Client: Which surface of the target, a bacterial RNA polymerase sigma factor, does my nanobody cover?

Target: MGERNIDLELVRRVQGGERQAFDVLVLKYQHKVVKLVARYVSDQSEALDITQEAFLKAYRAIGKFRGDSAFYTWLYRIAINTAKNYLVAQSRRPLETDIDQQPPEQVEGPGRQSLRENATPENLLLRDEIETTVFSAIEALPEDLRTAITLRELEGLSYEEIALAMGCPVGTVRSRIFRAREAINNKLEPLLS

Starting nanobody: DVQLVESGGGLVQAGGSLRVSCAASGRTFSVNSMGWFRQAPGKEREFVAAINLLLGITYYADSVKGRFTISRDSAKNTVYLQMNSLKPEDTAVYYCAAGPPILYSPGSEPEDYNYWGQGTQVTVSS

Here is the predicted structure of the unmutated complex.
Amino acid sequence: MGERNIDLELVRRVQGGERQAFDVLVLKYQHKVVKLVARYVSDQSEALDITQEAFLKAYRAIGKFRGDSAFYTWLYRIAINTAKNYLVAQSRRPLETDIDQQPPEQVEGPGRQSLRENATPENLLLRDEIETTVFSAIEALPEDLRTAITLRELEGLSYEEIALAMGCPVGTVRSRIFRAREAINNKLEPLLS
Amino acid sequence: DVQLVESGGGLVQAGGSLRVSCAASGRTFSVNSMGWFRQAPGKEREFVAAINLLLGITYYADSVKGRFTISRDSAKNTVYLQMNSLKPEDTAVYYCAAGPPILYSPGSEPEDYNYWGQGTQVTVSS
Repeated sequence: MGERNIDLELVRRVQGGERQAFDVLVLKYQHKVVKLVARYVSDQSEALDITQEAFLKAYRAIGKFRGDSAFYTWLYRIAINTAKNYLVAQSRRPLETDIDQQPPEQVEGPGRQSLRENATPENLLLRDEIETTVFSAIEALPEDLRTAITLRELEGLSYEEIALAMGCPVGTVRSRIFRAREAINNKLEPLLS
Repeated sequence: DVQLVESGGGLVQAGGSLRVSCAASGRTFSVNSMGWFRQAPGKEREFVAAINLLLGITYYADSVKGRFTISRDSAKNTVYLQMNSLKPEDTAVYYCAAGPPILYSPGSEPEDYNYWGQGTQVTVSS
């Protein structure tokens, strides 16, 4: 039975009221979600708090998961959105009261600075449309392309690590990631032109 | 069809600061990620920093976190690398790289990028 089928079975048990099945999903994915969130925040305590919030949101929303995507794709989307919302909330703090006490560079992580500079309503709407388009394009990919790009983009594996995980030559991984990025870029070009 | 031109390299004493820049020209709407790599003599090209131009997410190698800052001028398709607290081991040729959508990965592999600049020398003396 494939990993996607195992996850789906656990999800169906959670949807049927078996809370302990969700704990299995948390144990399976918590370290991957922490790594994903750490791309947005450098502080380990903040990354853990955001991760915990993401799983709470996933649990609350799991009844709406229909299985038309892999569970990890759906979960990662929740985690990215939770981290993004956290950073937007941080950037909206009254900076006047903190300016005299701390220089901005000393209190800002890489993702936090980028979101603060682009936290206008128009930029936030464009970012949401870009993210929606990217995840939709990934979900529309053939499975081998979807798996390769997910491992590279969302889980951060190297090309060699992906080759080992997928059981194929690294040249095949390069071809699959190239084709996946080309398909995603084709979906993005109308938004960016 | 995309050209990358680095500038701002030079000689600086240890503990000093330097800012390098990379200007992209040509069909820049196909450039969605930009990054900096460096290569010291006798070593392989190594990742320094990257920025996703669509989402504004930045990534840094562990060796430069807290010292280097990548940023951009969105109006001019220029990416900057501000290098503070420089060390002799930062001495290298710094290369700008650009490529298609690297949205959530660190962009730490040279294979993630389609276009490369000629490089700019940064030398940090002790």

Consultant: A largely helical face, mixing hydrophobic residues such as V134 and F135 with charged ones such as R152, E153 and R181. The binder reaches it mainly through CDR3 and CDR2. Numbering is sequential along each chain, not by an antibody scheme. All structures and binding effects here are computed and await experimental confirmation. Each step is compared with the reference, the best design so far.

Client: If you tried E109D in the binder's CDR3, what would you anticipate for binding?

Consultant: A predicted improvement, so this becomes the reference. E109 rests against the target's R152, S158 and Y159. Aspartate keeps only R152 but forms a salt bridge with it, perhaps because the shorter chain places its charge better. The pose also shifts, bringing binder Y104 against target L36 and Y40.

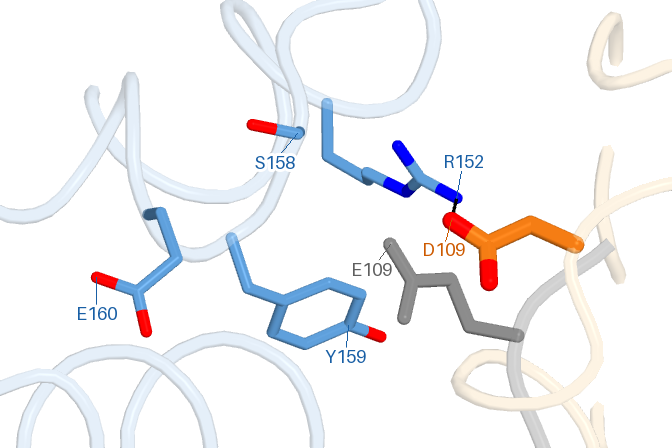
E109D near the target's R152, S158 and Y159, with the old side chain gray, the new one orange and target residues blue. Here and below, any dashes link polar atoms that lie close in one sampled model; only those that persist from model to model count as bonds in the text.

Client: How would binding shift with Y104Q, also in CDR3?

Consultant: It is predicted to weaken sharply. The tyrosine lies against the target's L36, R39, Y40, I80, F135 and L154. Glutamine hydrogen-bonds to R39 and the E153 backbone but loses the hydrophobic neighbors. Polar bonds apparently cannot replace the ring's broad contact.

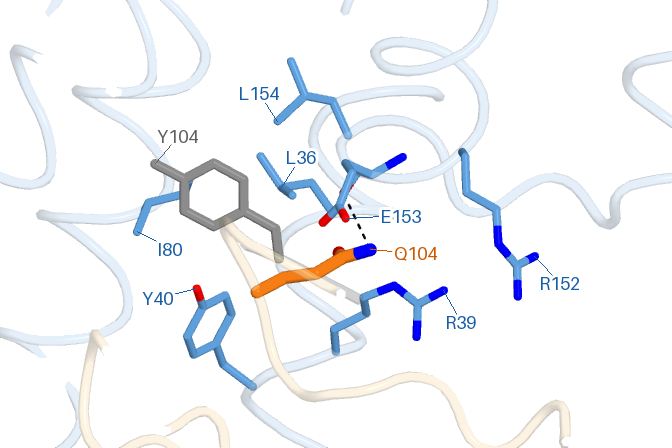
Y104Q with the target's L36, R39, Y40, I80 and L154.

Client: With L54D, L55N and Y59R in CDR2, would the binder lose its grip?

Consultant: Yes, its predicted grip loosens greatly, and no reliable placement emerges. In the reference, these residues meet the target's I130 and L192, R127, and R39, respectively. An acid on a greasy patch or an arginine facing another could hurt, but the mutations cannot be judged separately.

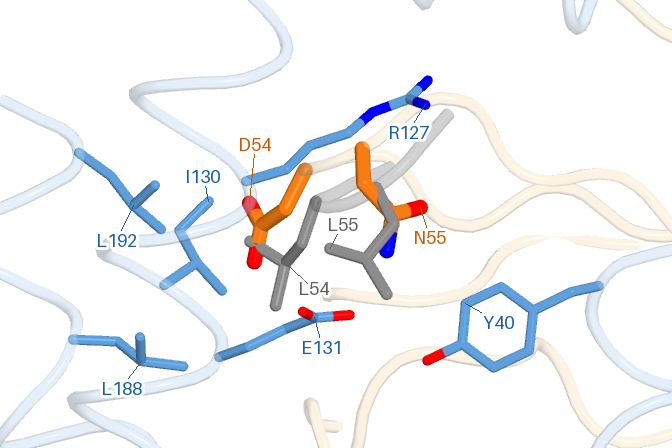
L54D and L55N laid onto the earlier design's pose, near the target's R127, I130 and L192.

Client: Will P100G in CDR3 let it engage the target more strongly?

Consultant: Yes, the prediction is stronger binding, and the reference now carries E109D and P100G. Proline leans on the target's R181, which glycine only grazes, while binder D112 gains contact with target Y159. A more flexible backbone may let the loop settle better.

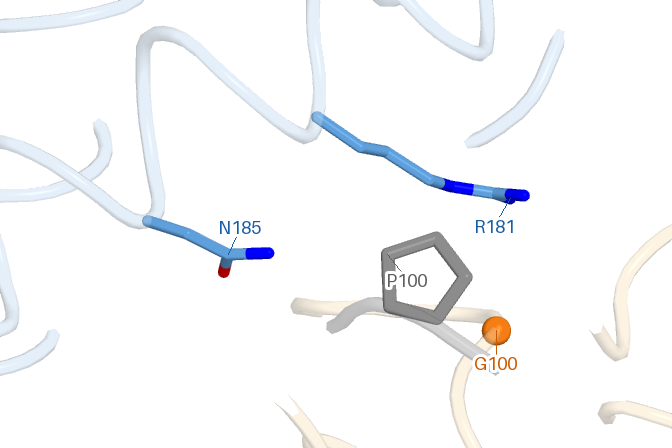
P100G beside the target's R181 and N185.

Client: What would you expect from L55P in CDR2?

Consultant: Essentially no predicted change, so the reference stays. Leucine only brushes the target's R127 here, and proline has similarly faint contact with K84. There seems little to lose.

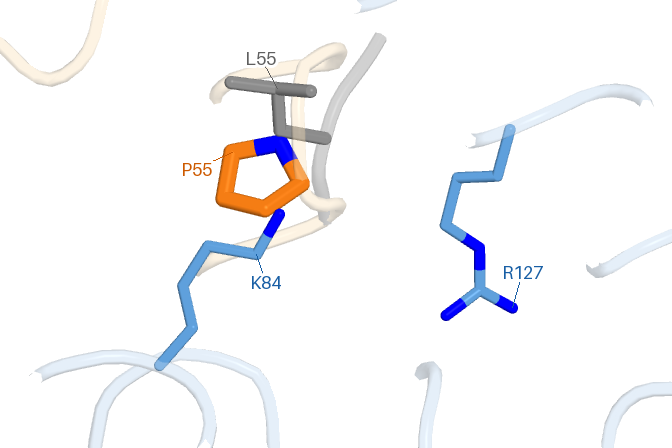
L55P with the target's K84 and R127.

Client: How would binding respond to L55F in CDR2, with D109F and D112Y in CDR3?

Consultant: It would likely weaken greatly, and the models cannot place this variant with confidence. Binder L55 has little contact, but D109 forms a salt bridge with target R152, and D112 with both R152 and R181. Removing both acids from this basic patch is a plausible cause, though no mutation is isolated.

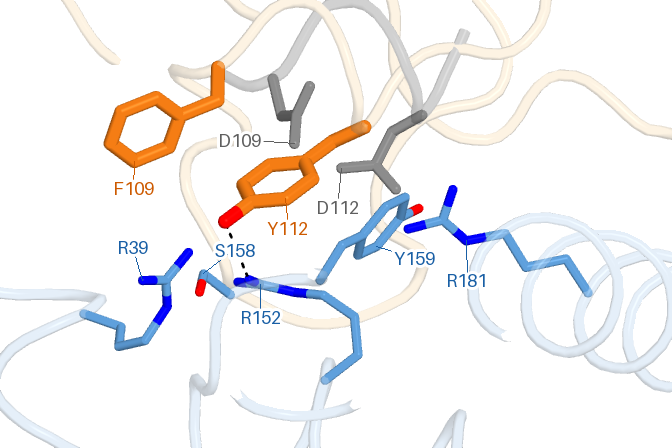
D112Y and D109F with the target's R152, Y159 and R181.

Client: Would P101E in CDR3 cost it any grip?

Consultant: Yes, a great deal in the prediction. Both side chains make only glancing contact with the target's E153 and R181, so the contacts don't explain it. Proline may shape the loop, or the added acid may repel E153.

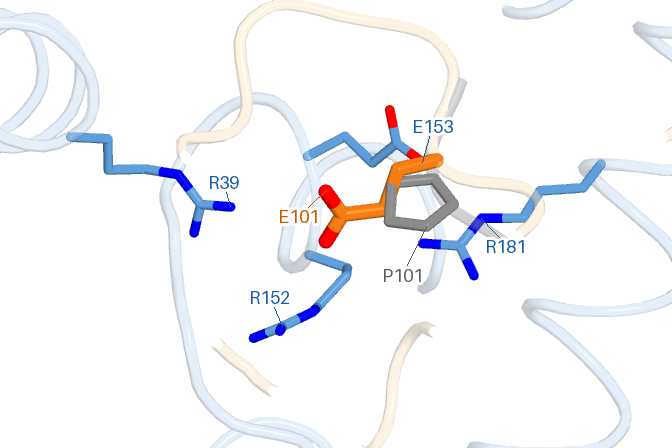
P101E near the target's E153 and R181.

Client: Will S30P in CDR1, with D112G and N114R in CDR3, strengthen engagement?

Consultant: No, predicted binding is far weaker. P30 trades a faint contact with target N185 for one with L192, and R114 sits more fully against target F178. But G112 keeps only a backbone hydrogen bond to target R181, losing both salt bridges and the hydrogen bond to Y159. That loss is the likeliest cause, though the other mutations may contribute.

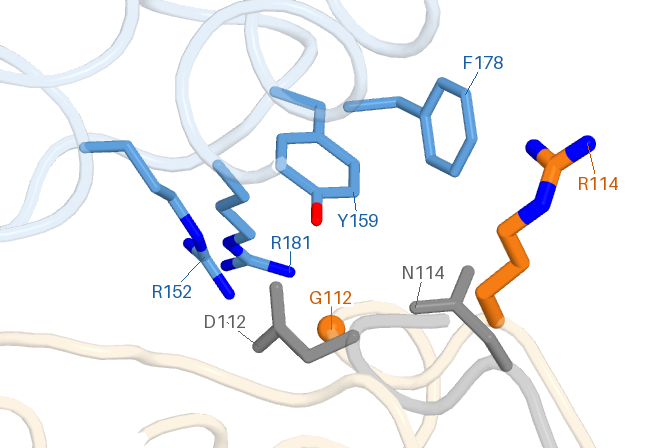
D112G and N114R with the target's R152, Y159, F178 and R181.

Client: What outcome would you anticipate for L55I?

Consultant: About the same predicted binding. Isoleucine fits against the target's R127 more closely than leucine, without evident benefit. Together with the proline result, this suggests a tolerant position.

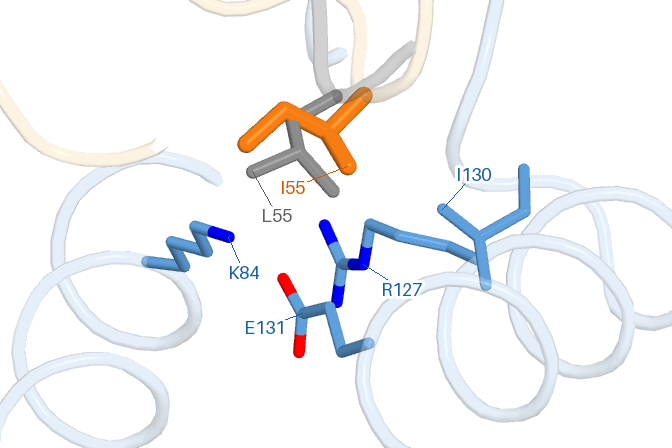
L55I near the target's R127, I130 and E131.

Client: How would binding shift with L54Y in CDR2, plus E111F and N114Y in CDR3?

Consultant: It would probably not shift. Y54 keeps leucine's contacts with the target's I130, L188 and L192. Y114 settles against target F178 and hydrogen-bonds to R181. F111 touches target Y159 and R174 but loses the salt bridge to R174, while binder D109 loses its bridge to R152 and approaches the like-charged E160. Gains and losses may cancel.

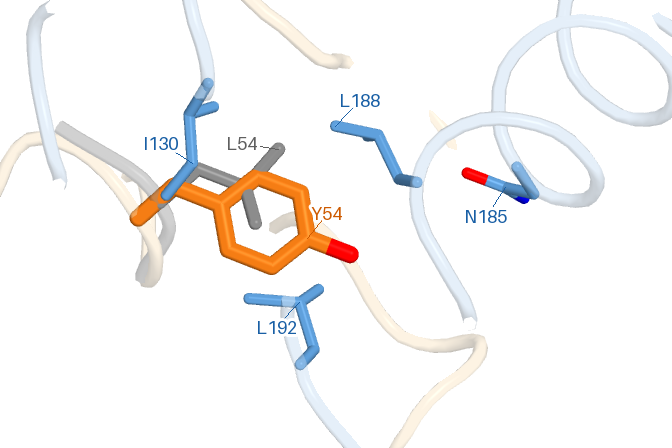
L54Y with the target's I130, L188 and L192.

Client: If the I102K variant were made, in CDR3, would its grip loosen?

Consultant: No, the predicted grip is about the same. Isoleucine contacts the target's V134, R181 and I184, and its backbone hydrogen-bonds to E153, whereas lysine just skims E153 and R181. Binder P101 takes over contacts with R181 and I184, which may compensate.

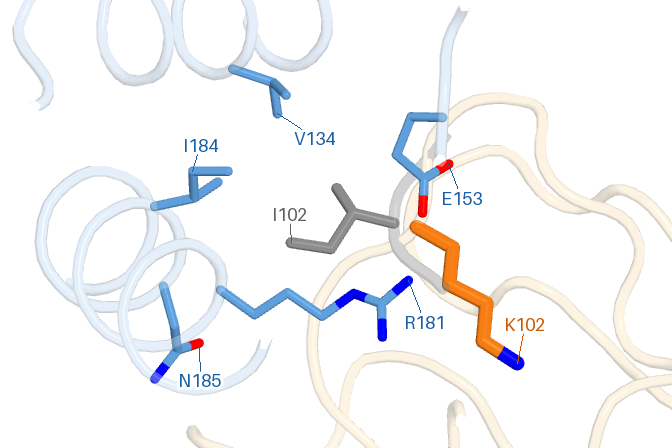
I102K with the target's V134, E153, R181 and I184.

Client: Will L54I make it engage more strongly?

Consultant: No, about as strongly in the models. Leucine reaches the target's I130, L188 and L192, and isoleucine only L188. Partial coverage of this hydrophobic patch appears sufficient.

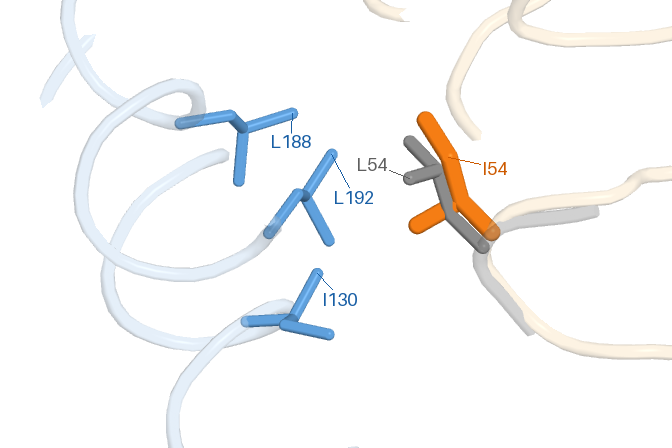
L54I beside the target's I130, L188 and L192.

Client: What would you expect from Y59L in CDR2?

Consultant: A predicted decline. Tyrosine only grazes the target's R39, and leucine has no lasting contact, which explains little. The pose shifts and binder Y104 loses a hydrogen bond to target E131, so the effect may be indirect.

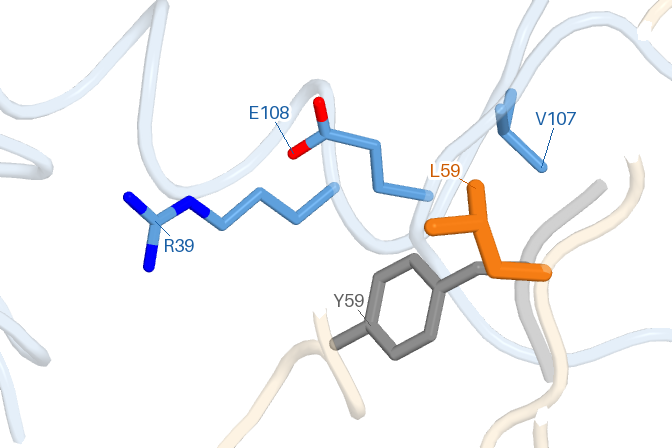
Y59L near the target's R39, V107 and E108.

Client: How would binding shift if CDR3 took on L103N?

Consultant: It is expected to weaken severely. Leucine nestles against the target's V134 and F135, with a backbone hydrogen bond to E153. Asparagine loses these and merely brushes I130 and E131, while binder Y104 loses its hold on target Y40 and E131. A small polar amide probably suits this greasy site poorly.

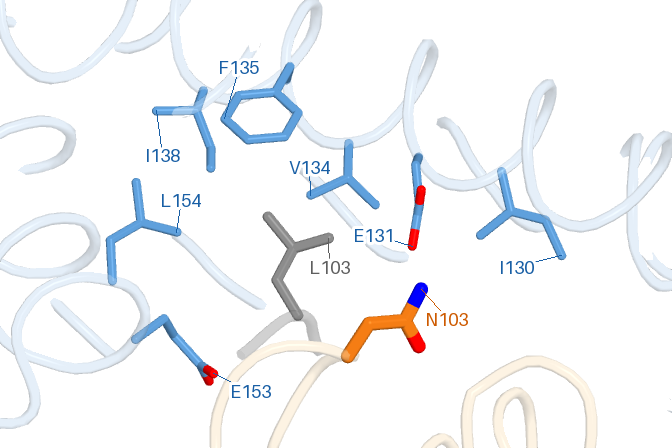
L103N with the target's E131, V134, F135 and E153.

Client: Would F29A in CDR1, L54F in CDR2 and P101Q in CDR3 loosen its hold?

Consultant: Yes, the predicted hold loosens. A29 gives up most of phenylalanine's contact with target E189, F54 keeps leucine's three hydrophobic partners, and Q101 leans more on target R181. Binder L103 also slips off target F135. Losing the F29 ring or the proline could matter, but their shares are unknown.

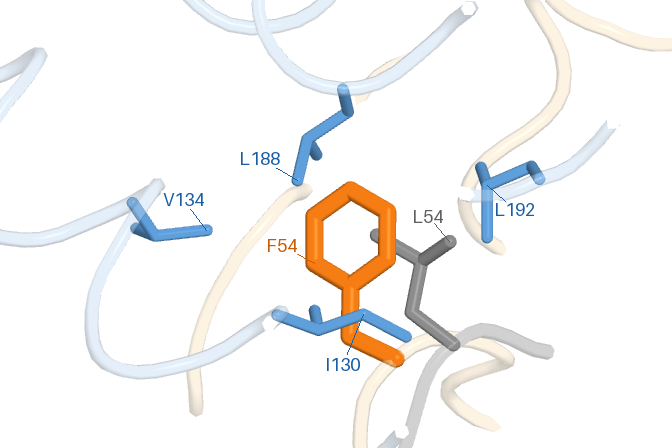
L54F with the target's I130, L188 and L192.

Client: Will F29R in CDR1, with S105L and E111R in CDR3, let it engage more strongly?

Consultant: Yes, more strongly by prediction, and all three join the reference. R29 keeps contact with target E189 and adds a salt bridge. L105 touches target R152 as well as serine's partner, E153. R111 exchanges a salt bridge to target R174 for one to E160, and its backbone hydrogen-bonds to Y159. Better charge pairing and fuller contact may both help, but the credit belongs to the set.

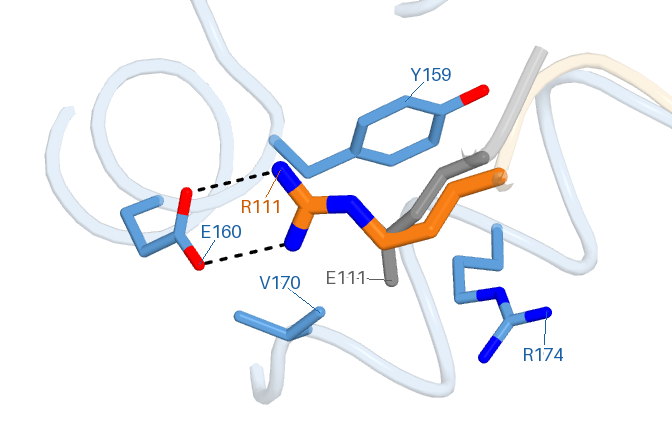
E111R with the target's Y159, E160 and R174.

Client: What would you anticipate from N32S in CDR1, with G56A and Y59I in CDR2?

Consultant: A large predicted decline. S32 loses asparagine's hydrogen bond to target N185, and A56 loses glycine's backbone bond to target S114. Neither residue at binder position 59 has steady contact, and binder L105 comes away from target R152 and E153. The lost bonds may matter, but replacing Y59 with leucine also hurts, so the cause is unresolved.

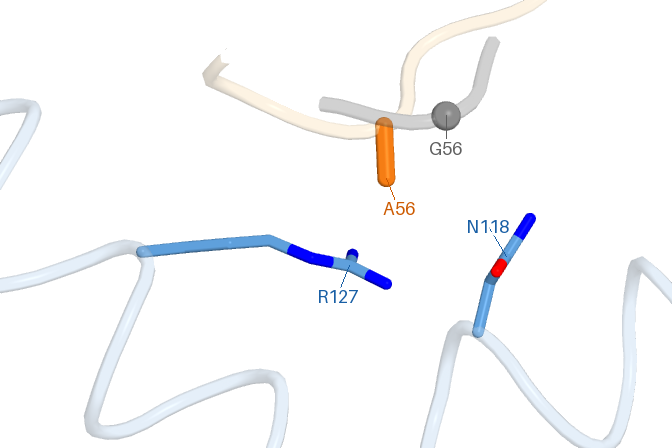
G56A near the target's N118 and R127.

Client: Which design comes out best overall?

Consultant: The one carrying F29R, P100G, S105L, E109D and E111R. It is predicted to bind far better than the start, with moderate confidence in its modelled interface.

Its sequence: DVQLVESGGGLVQAGGSLRVSCAASGRTRSVNSMGWFRQAPGKEREFVAAINLLLGITYYADSVKGRFTISRDSAKNTVYLQMNSLKPEDTAVYYCAAGGPILYLPGSDPRDYNYWGQGTQVTVSS

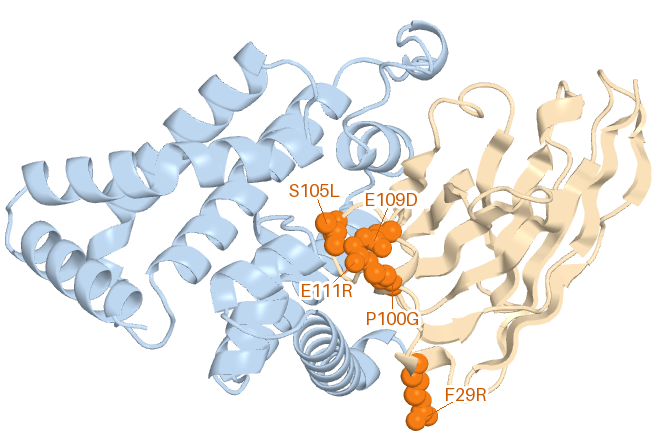
The final complex, with the target pale blue, the binder pale orange and side chains that differ from the start as orange spheres.

Client: So what does this target want from a binder?

Consultant: The predictions favor a CDR3 with a hydrophobic center: leucine at 103 against the target's V134 and F135, and tyrosine at 104 near Y40 and E131. Beside it, they favor aspartates at binder 109, facing target R152, and at 112, facing R152 and R181, although 112 is never changed alone. Binder 100 does better as glycine, while 101 seems best left as proline. Arginines at binder 29 and 111, paired with target E189 and E160, are favored as a set with leucine at 105.

Binder positions 54, 55 and 102 tolerate some substitutions without predicted gain. The models argue against small polar side chains at 103 or 104, glutamate at 101 and leucine at 59, and more tentatively against removing the acid at 112 or changing N32 and G56 together.